# Editing an antibody against a Rieske domain protein

The target was a Rieske domain-containing protein from Propionibacteriales, and the binder was an antibody Fv, a pair of heavy and light variable domains.

Target sequence: MTAVEVATLDELVEGEALGIEIPGSEIEVALVRIGEEVFAITDECSHGKVRLSEGDVEVEQCRIECHLHGSRFDLRTGQALNLPATEPVPVYPTVIDGERILVDIDNPINNQEN

Starting design: VH: EVQLVESGGGLIQPGGSLRLSCAASGLIISRYAISWVRQAPGKGLEWVSVIFSRGETDYADSVKGRFTISRDNSKNTLYLQMNSLRAEDTAVYYCARRGSLHASWGQGTLVTVSS VL: DIQMTQSPSSLSASVGDRVTITCQASQDIYSSLNWYQQKPGKAPKLLIYDADNLKTGVPSRFSGSGSGTDFTFTISSLQPEDIATYYCQQGFDLPITFGQGTRLEIK

Predicted complex (target, then binder):
């Protein structure tokens, strides 16, 4: 298991994303808490100009919207749900260990570029 | 509850300088894109500037080179430094969290640029 | 820059009337269009986001539709408290731009 601790549960507010720089990596993720689940999705939106963690979380639909261009992504799969985005974005496995949130950046759930 | 409170407006002569503040509570400003938006008396809304969570900034052409957006994360406060003020800068200035679902606006602060 | 053209600039209607305001973008903005209500002396208030999503707490008589370049805002049954100026705003690209506003009055 190559997951690294990136945050604690009390740092997350349901319905808001938290942007995290992964220690020892150039990868940034947006962490989203919905109920007792935490999702980790790429924090890159709009060619890197804005962070996906700056966007709106739609809790009931389990998706996040980039606030520039307005594309939405499924938090479970990374699928683009509306134009202009057409390609999925990386989502990563998470583990909750007590209050600790760990993210495995080496094994994206949607396996882009296999 | 998110609160954005603007301050620092007032009467200033053309060519003068003024710094606006936007104090935030219920919101960590370093996590979001926060904008200044202004409204001249009797007129519509005009976006002025934005600072993104990474610290990048952008400006309307009408204020480029004269206005600077910044923030102090330890004070959870956004600033707009306005230099070389002109009569057409007269407006109520709002700070606003940029976003669709969680859009939040302050009450505004009036800047009047007049001789 | 993306120009937003809003129609009409002013409108008078009776309580109970259906009110329609339109907004046209100078280029494709997909669904990145918001509608704001502003009452005199107050900050703008978001009503509709992303063309057709009603913000929580906003009465269901308000609605939005459209995509691409043509957008419509509707009040299904006008109420006295709906007297305000309404603005569309594109959130697609910088600089963020607004329509010129529609001043709504009760007859």
């Amino acid at each position: 298991m190559t997951a690294v601790e990136v945050a604690t549960l009390d740092e997350l507010v349901e319905g808001e994303a938290l942007g995290i720089e992964i220690p020892g990596s150039e990868i940034e993720v947006a962490l989203v808490r919905i109920g007792e689940e935490v999702f980790a999705i790429t924090d890159e939106c709009s060619h890197g100009k804005v962070r996906l963690s700056e966007g709106d979380v739609e809790v009931e639909q389990c998706r996040i919207e980039c606030h520039l261009h307005g594309s939405r992504f499924d938090l479970r799969t990374g699928q683009a749900l509306n134009l202009p985005a057409t390609e999925p974005v990386p989502v990563y496995p998470t583990v909750i260990d007590g209050e600790r949130i760990l993210v495995d950046i080496d094994n994206p759930i949607n396996n882009q570029e296999n | 509850e998110v609160q954005l409170v603007e301050s620092g407006g007032g009467l200033i002569q053309p060519g003068g300088s003024l710094r606006l503040s936007c104090a935030a509570s219920g919101l960590i400003i370093s996590r979001y894109a926060i904008s200044w938006v202004r409204q001249a008396p009797g007129k519509g809304l005009e976006w002025v500037s934005v600072i993104f969570s990474r610290g990048e900034t952008d400006y309307a052409d009408s204020v480029k080179g004269r206005f600077t957006i910044s923030r102090d994360n330890s004070k959870n406060t956004l600033y707009l430094q306005m230099n070389s003020l002109r009569a057409e800068d007269t407006a109520v200035y709002y700070c606003a969290r940029r976003g669709s679902l969680h859009a939040s606006w302050g009450q505004g602060t009036l800047v009047t640029v007049s001789s | 820059d993306i120009q937003m053209t809003q129609s009409p600039s002013s409108l008078s209607a009776s309580v109970g009337d259906r009110v329609t305001i339109t907004c046209q973008a100078s280029q494709d903005i997909y669904s990145s269009l918001n509608w704001y209500q502003q009452k005199p002396g107050k900050a703008p208030k978001l009503l509709i986001y992303d063309a057709d999503n009603l913000k929580t707490g906003v009465p269901s008589r308000f609605s939005g539709s459209g995509s691409g370049t043509d957008f419509t805002f509707t009040i299904s049954s006008l109420q006295p408290e709906d007297i305000a100026t309404y603005y569309c705003q594109q959130g697609f690209d910088l600089p963020i731009t607004f329509g010129q506003g529609t001043r709504l009055e009760i007859k």

The site was rich in acids, including the target's Glu16, Glu28, Glu54, Asp56 and Glu58, which lay mainly opposite the heavy chain. The light chain met the target's His69, Arg72, Leu83 and Pro84. Residues are numbered sequentially along each chain; those marked heavy or light are the binder's, and the rest are the target's.

Every structure and outcome here was computed, and none was measured.

## 1. Light Ser32Thr

The edit was light Ser32Thr, and the binder's predicted hold was neither tighter nor looser. In CDR-L1, serine had hydrogen-bonded to the backbone of the target's His69, whereas threonine packed against that residue. The exchange seemed an even one, and the starting design remained the running best.

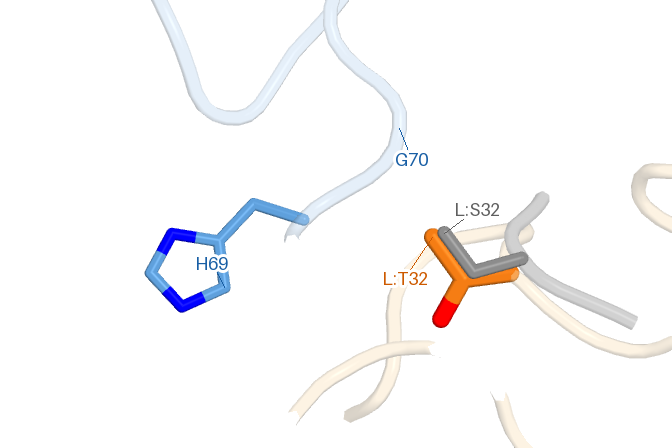
Light Ser32Thr beside the target's His69 and Gly70, with the old side chain gray, the new one orange and target residues blue. These views use one predicted model apiece and draw its polar contacts as dashes; some don't hold up in repeat predictions, and the text doesn't count them.

## 2. Heavy Tyr32Lys

With heavy Tyr32Lys, predicted affinity increased greatly. The CDR-H1 tyrosine had hydrogen-bonded to Glu16 and packed on Glu54. Lysine kept the packing but bonded instead to the backbone of the target's Ser53 and Gly55. Heavy Arg31 also reached the Glu11 backbone and heavy Arg54 gained a salt bridge to Glu21, though light Ser32 lost its hydrogen bond.

A flexible, positive side chain probably suited these acidic surroundings. This became the running best.

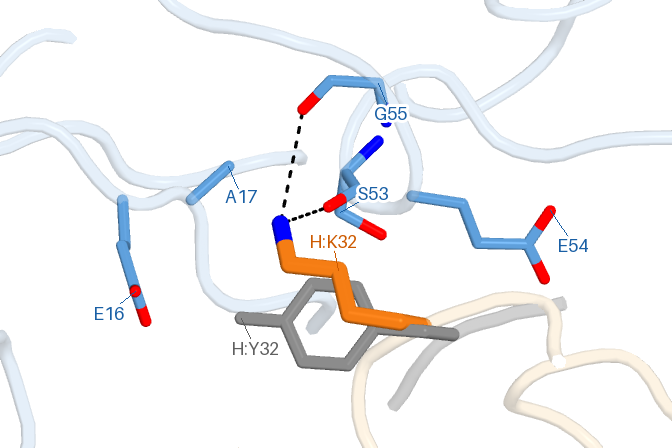
Heavy Tyr32Lys with the target's Glu16, Ala17, Ser53, Glu54 and Gly55.

## 3. Light Asn53Thr and Ile96Leu

The variant with light Asn53Thr and Ile96Leu was no different from the running best in predicted binding. The old residues had only grazed Arg72 and Leu68, respectively, and neither replacement made steady contact. There was apparently little to lose, and neither edit was kept.

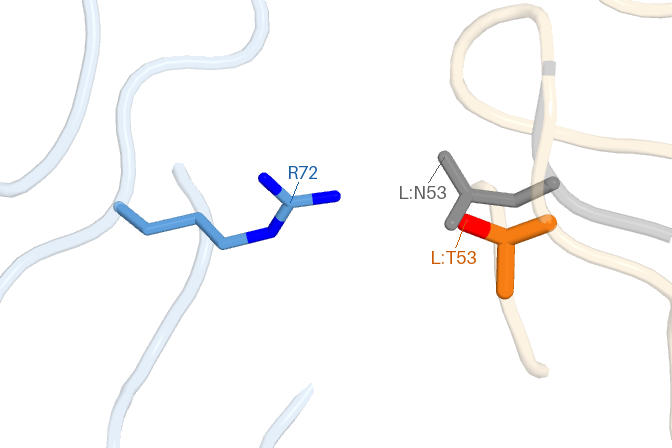
Light Asn53Thr near the target's Arg72.

## 4. Heavy Ser53His and light Phe92Ser

Once heavy Ser53His and light Phe92Ser were in the sequence, predicted affinity was far lower. Heavy Ser53, in CDR-H2, had gripped Glu54 through both backbone and side chain. Light Phe92, in CDR-L3, had packed on His69 and shared a backbone hydrogen bond with it.

The variant could not be placed reliably on the target. Crowding by histidine or loss of the aromatic ring could have been responsible, and both edits were dropped.

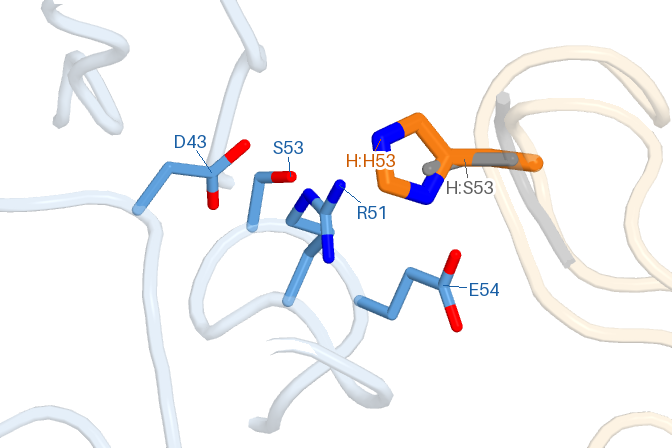
Heavy Ser53His with the target's Asp43, Arg51, Ser53 and Glu54.

## 5. Heavy Arg98Leu and light Ser32Thr

Carrying heavy Arg98Leu and light Ser32Thr, this variant was predicted to bind more tightly than the running best. The CDR-H3 arginine had hydrogen-bonded to His67 and packed on it, while leucine merely brushed it. Light Thr32 packed on His69, which serine by now hardly reached. Heavy Ala33 took up packing on His67 as heavy Phe52 left it, and heavy Phe52 and heavy Glu56 both met Lys49.

Removing the arginine may have let its neighbours settle differently, although it was never tested alone. Both edits were carried forward.

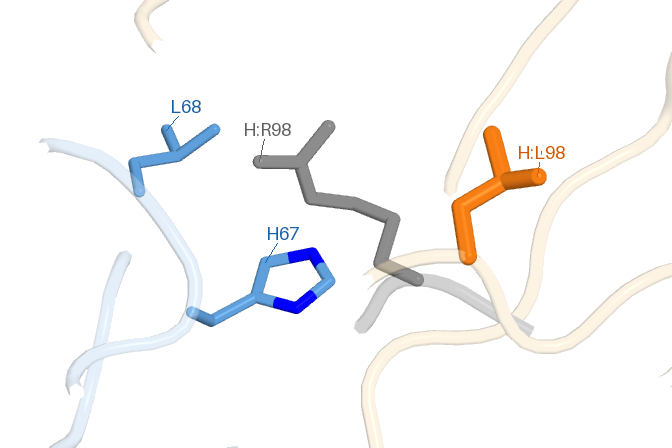
Heavy Arg98Leu with the target's His67 and Leu68.

## 6. Heavy Ala33Gly and Leu101Tyr

Under heavy Ala33Gly and Leu101Tyr, modelled binding was far worse. Alanine had packed on His67, and the CDR-H3 leucine on Glu58. Their replacements gave up that packing and made backbone hydrogen bonds, glycine to Glu54 and tyrosine to Asp56. Heavy His102 changed how it held Asp56 and lost its bond to the Val57 backbone.

The new bonds apparently did not repay these losses, and the pair was discarded.

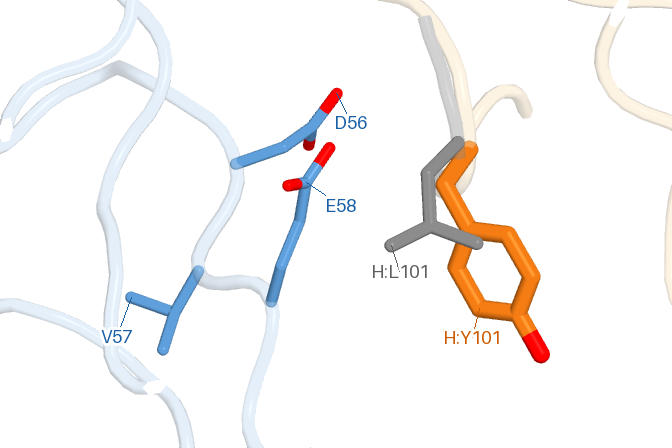
Heavy Leu101Tyr with the target's Asp56, Val57 and Glu58.

## 7. Heavy Ser53Ala and light Leu94Val

The edits were heavy Ser53Ala and light Leu94Val, and the predicted hold was looser. Alanine preserved the backbone bond and packing with Glu54 but had no hydroxyl to offer its carboxylate. Light position 94 only skimmed Leu68 either way, and heavy Thr57 lost a backbone bond to Lys49. The missing hydroxyl was a plausible, unproven cause. Neither edit stayed.

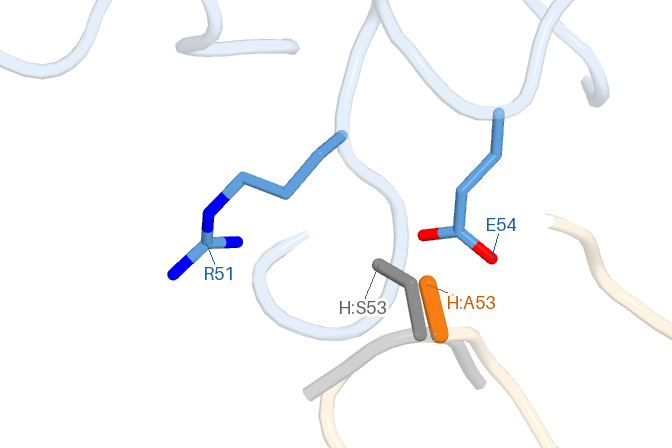
Heavy Ser53Ala with the target's Arg51 and Glu54.

## 8. Light Leu94Ile

With light Leu94Ile, expected affinity stayed put. Both isomers made only glancing contact with Leu68, so moving the branch of this CDR-L3 side chain probably changed little that the target encountered. Leucine was retained.

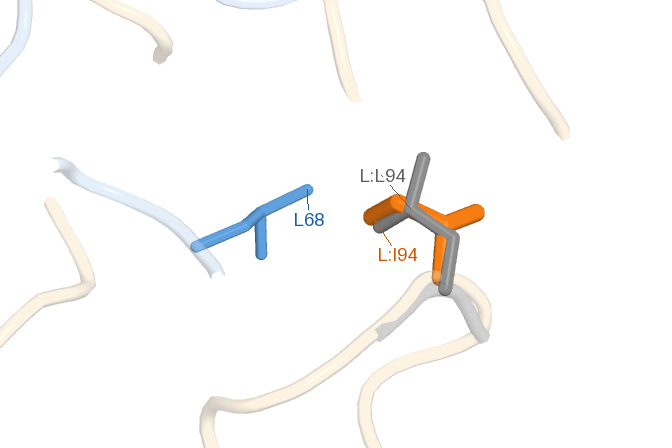
Light Leu94Ile near the target's Leu68.

## 9. Heavy Arg54Gly and light Leu94Gly

The variant with heavy Arg54Gly and light Leu94Gly was a far weaker binder in the prediction. The CDR-H2 arginine had formed salt bridges with Glu21, Glu28 and Asp43, despite lying against the positive Arg51. The light-chain leucine had scarcely met Leu68.

No dependable binding arrangement emerged. Stripping the charge from that acidic cluster seemed the likelier cause, though either glycine could also have loosened its loop. Both were dropped.

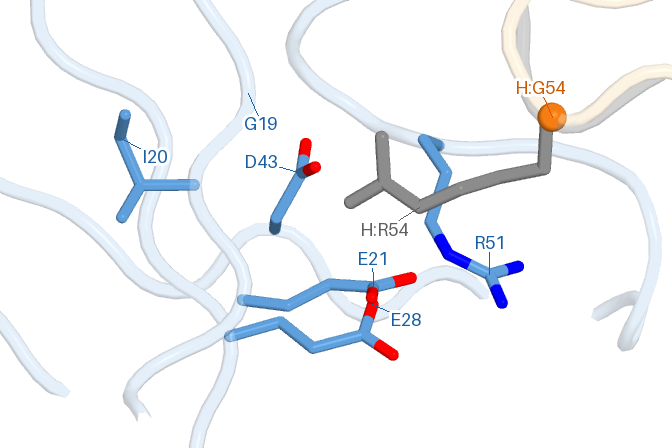
Heavy Arg54Gly, overlaid on the earlier design's pose, with the target's Glu21, Glu28, Asp43 and Arg51.

## 10. Heavy Phe52Trp and His102Arg

Once heavy Phe52Trp and His102Arg were in place, predicted affinity was higher. In CDR-H2, phenylalanine had packed on Lys49, Val50 and Glu54; tryptophan kept Lys49 and Val50 and covered His67 and Leu68 in place of Glu54. In CDR-H3, arginine preserved histidine's contacts with Asp56 and Val57, adding a salt bridge to Glu16 and a bond to the Gly15 backbone. Heavy Lys32 also packed on Glu16.

Both the broader ring on a partly nonpolar patch and the extra charge among acids could have helped. The pair entered the running best.

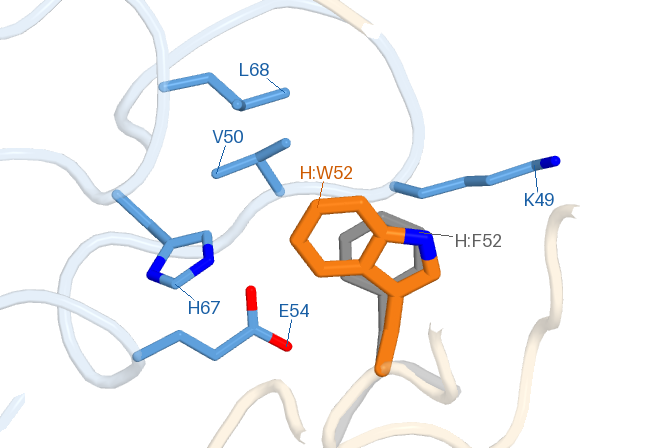
Heavy Phe52Trp with the target's Lys49, Val50, Glu54, His67 and Leu68.

## 11. Heavy Ser53Asn and Leu101Arg

With heavy Ser53Asn and Leu101Arg, the variant was predicted to bind far less tightly. Asparagine kept serine's contacts with Glu54 and added a bond to the target's Ser53. Arginine kept the backbone bond to Asp56 and reached the Val57 backbone, but lost leucine's packing on Asp56 and Glu58 without forming a salt bridge.

Heavy Ala33 gained a backbone bond to Glu54, while heavy Lys32 lost its Glu54 packing and the salt bridge and packing it had by then established with Glu16. The larger residues may have disturbed the fit, and neither was kept.

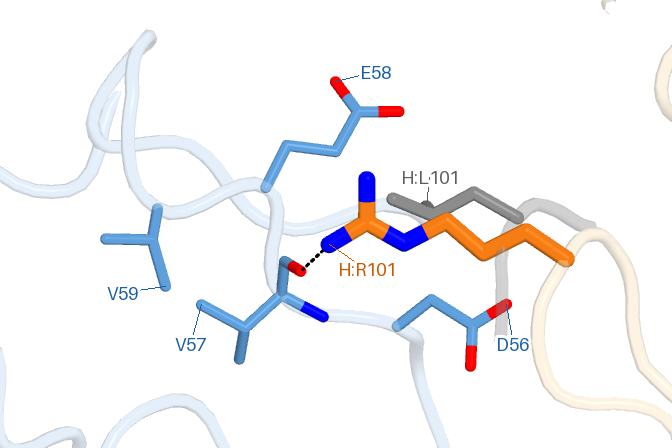
Heavy Leu101Arg with the target's Asp56, Val57, Glu58 and Val59.

## 12. Heavy Ser53Gly and Thr57Ile

Under heavy Ser53Gly and Thr57Ile, computed binding was worse. Glycine retained only the backbone bond to Glu54, and isoleucine lost threonine's faint contact with Lys49. Heavy Lys32 stopped packing on Glu54, as did heavy Trp52 on Lys49. Serine may thus have supported its neighbours too, though the second edit clouded that reading. The running best stood.

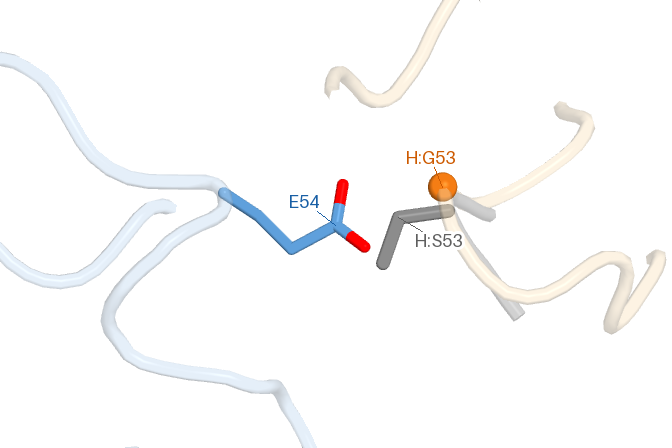
Heavy Ser53Gly with the target's Glu54.

## 13. Heavy Leu101Lys and light Phe92Gly

The edits were heavy Leu101Lys and light Phe92Gly, and the predicted hold was far looser. Leucine had lain against Asp56 and Glu58, and phenylalanine against His69. With both replaced, the model found no convincing placement. Losing packing on both chains may have been too much, whatever lysine's charge offered. The edits were discarded.

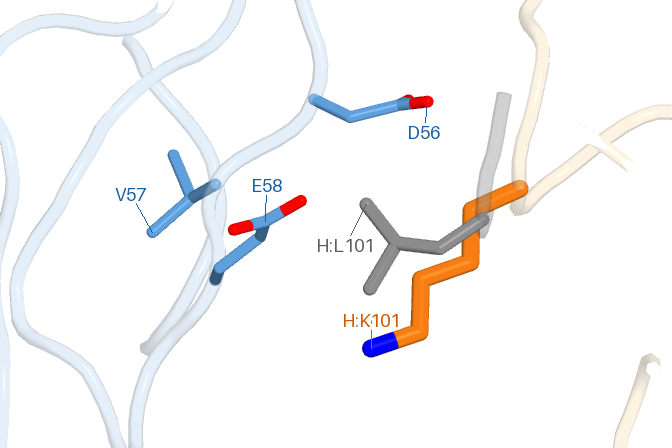
Heavy Leu101Lys with the target's Asp56, Val57 and Glu58.

## 14. Heavy Leu98Ala

With heavy Leu98Ala, predicted affinity decreased. Both residues only brushed His67, so direct contact did not explain it. However, heavy Lys32 lost its salt bridge and packing with Glu16, and heavy Arg102 lost its backbone bond to Asp56. Leucine's bulk may have held the loops in position, and it stayed.

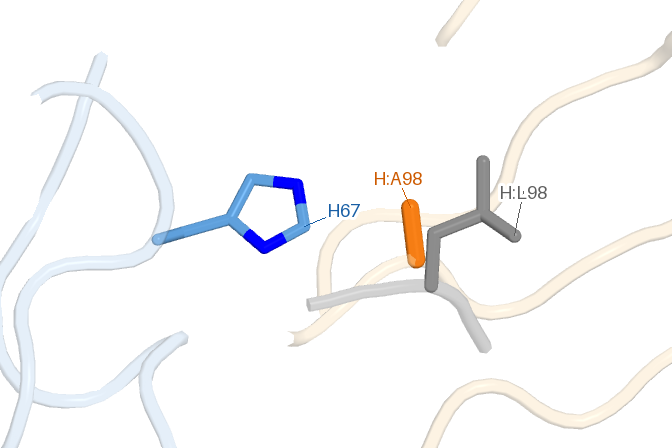
Heavy Leu98Ala near the target's His67.

## 15. Light Asp93Leu

The light Asp93Leu variant matched the running best in predicted binding. The CDR-L3 aspartate had grazed Leu68, whereas leucine packed on His69. That added contact brought no evident benefit, and the edit was not kept.

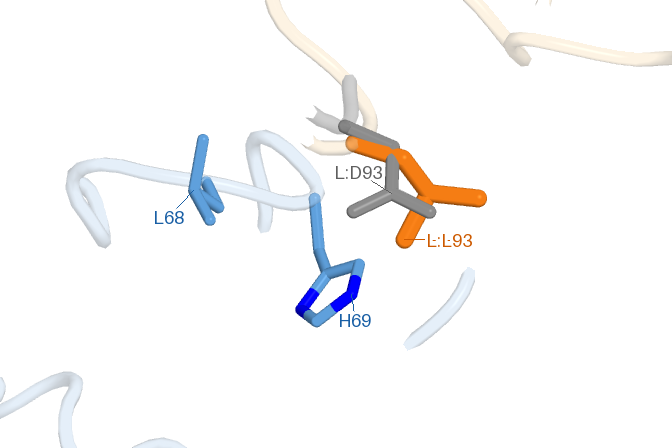
Light Asp93Leu with the target's Leu68 and His69.

## The final design

The best design overall was variant 10, carrying heavy Tyr32Lys, Phe52Trp, Arg98Leu and His102Arg, plus light Ser32Thr. It was predicted to bind far better than the start, with a confidently modelled interface.

Final design: VH: EVQLVESGGGLIQPGGSLRLSCAASGLIISRKAISWVRQAPGKGLEWVSVIWSRGETDYADSVKGRFTISRDNSKNTLYLQMNSLRAEDTAVYYCARLGSLRASWGQGTLVTVSS VL: DIQMTQSPSSLSASVGDRVTITCQASQDIYSTLNWYQQKPGKAPKLLIYDADNLKTGVPSRFSGSGSGTDFTFTISSLQPEDIATYYCQQGFDLPITFGQGTRLEIK

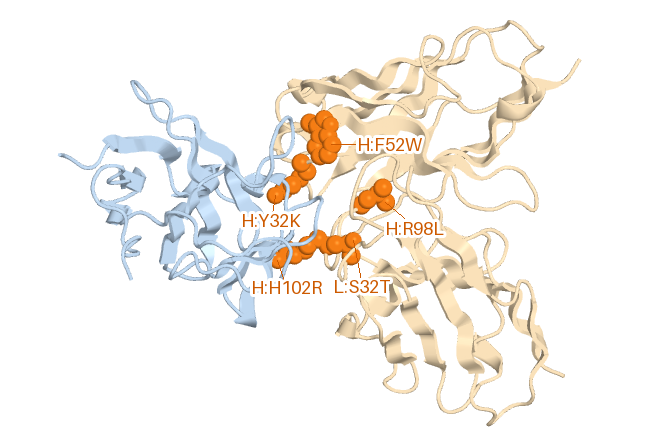
The whole final complex, with the target pale blue, the binder pale orange and side chains that differ from the start as orange spheres.

## What this target wants

The predictions favored long, positive side chains facing the target's acids: heavy Lys32, Arg97 and Arg102 around Glu16 and the Ser53–Val57 stretch, and heavy Arg54 among Glu21, Glu28 and Asp43. Of these, only the lysine was tested alone. The target's own positive residues met acids, heavy Asp58 at Lys49 and light Asp50 at Arg72.

They also favored aromatic packing, with heavy Trp52 across Val50, His67 and Leu68, light Phe92 on His69, and light Tyr30 on Leu83 and Pro84. A small hydroxyl at heavy 53 suited Glu54, and leucine suited heavy 98 and 101. Conservative edits at light 53, 94 and 96 made little difference.

The predictions argued against shrinking heavy Leu98 and, less directly, against replacing heavy Ala33, Ser53, Arg54, Leu101 or light Phe92, which were only edited alongside a second position. They also cautioned against adding charge just because acids are near: variants with arginine or lysine at heavy 101 both fared far worse.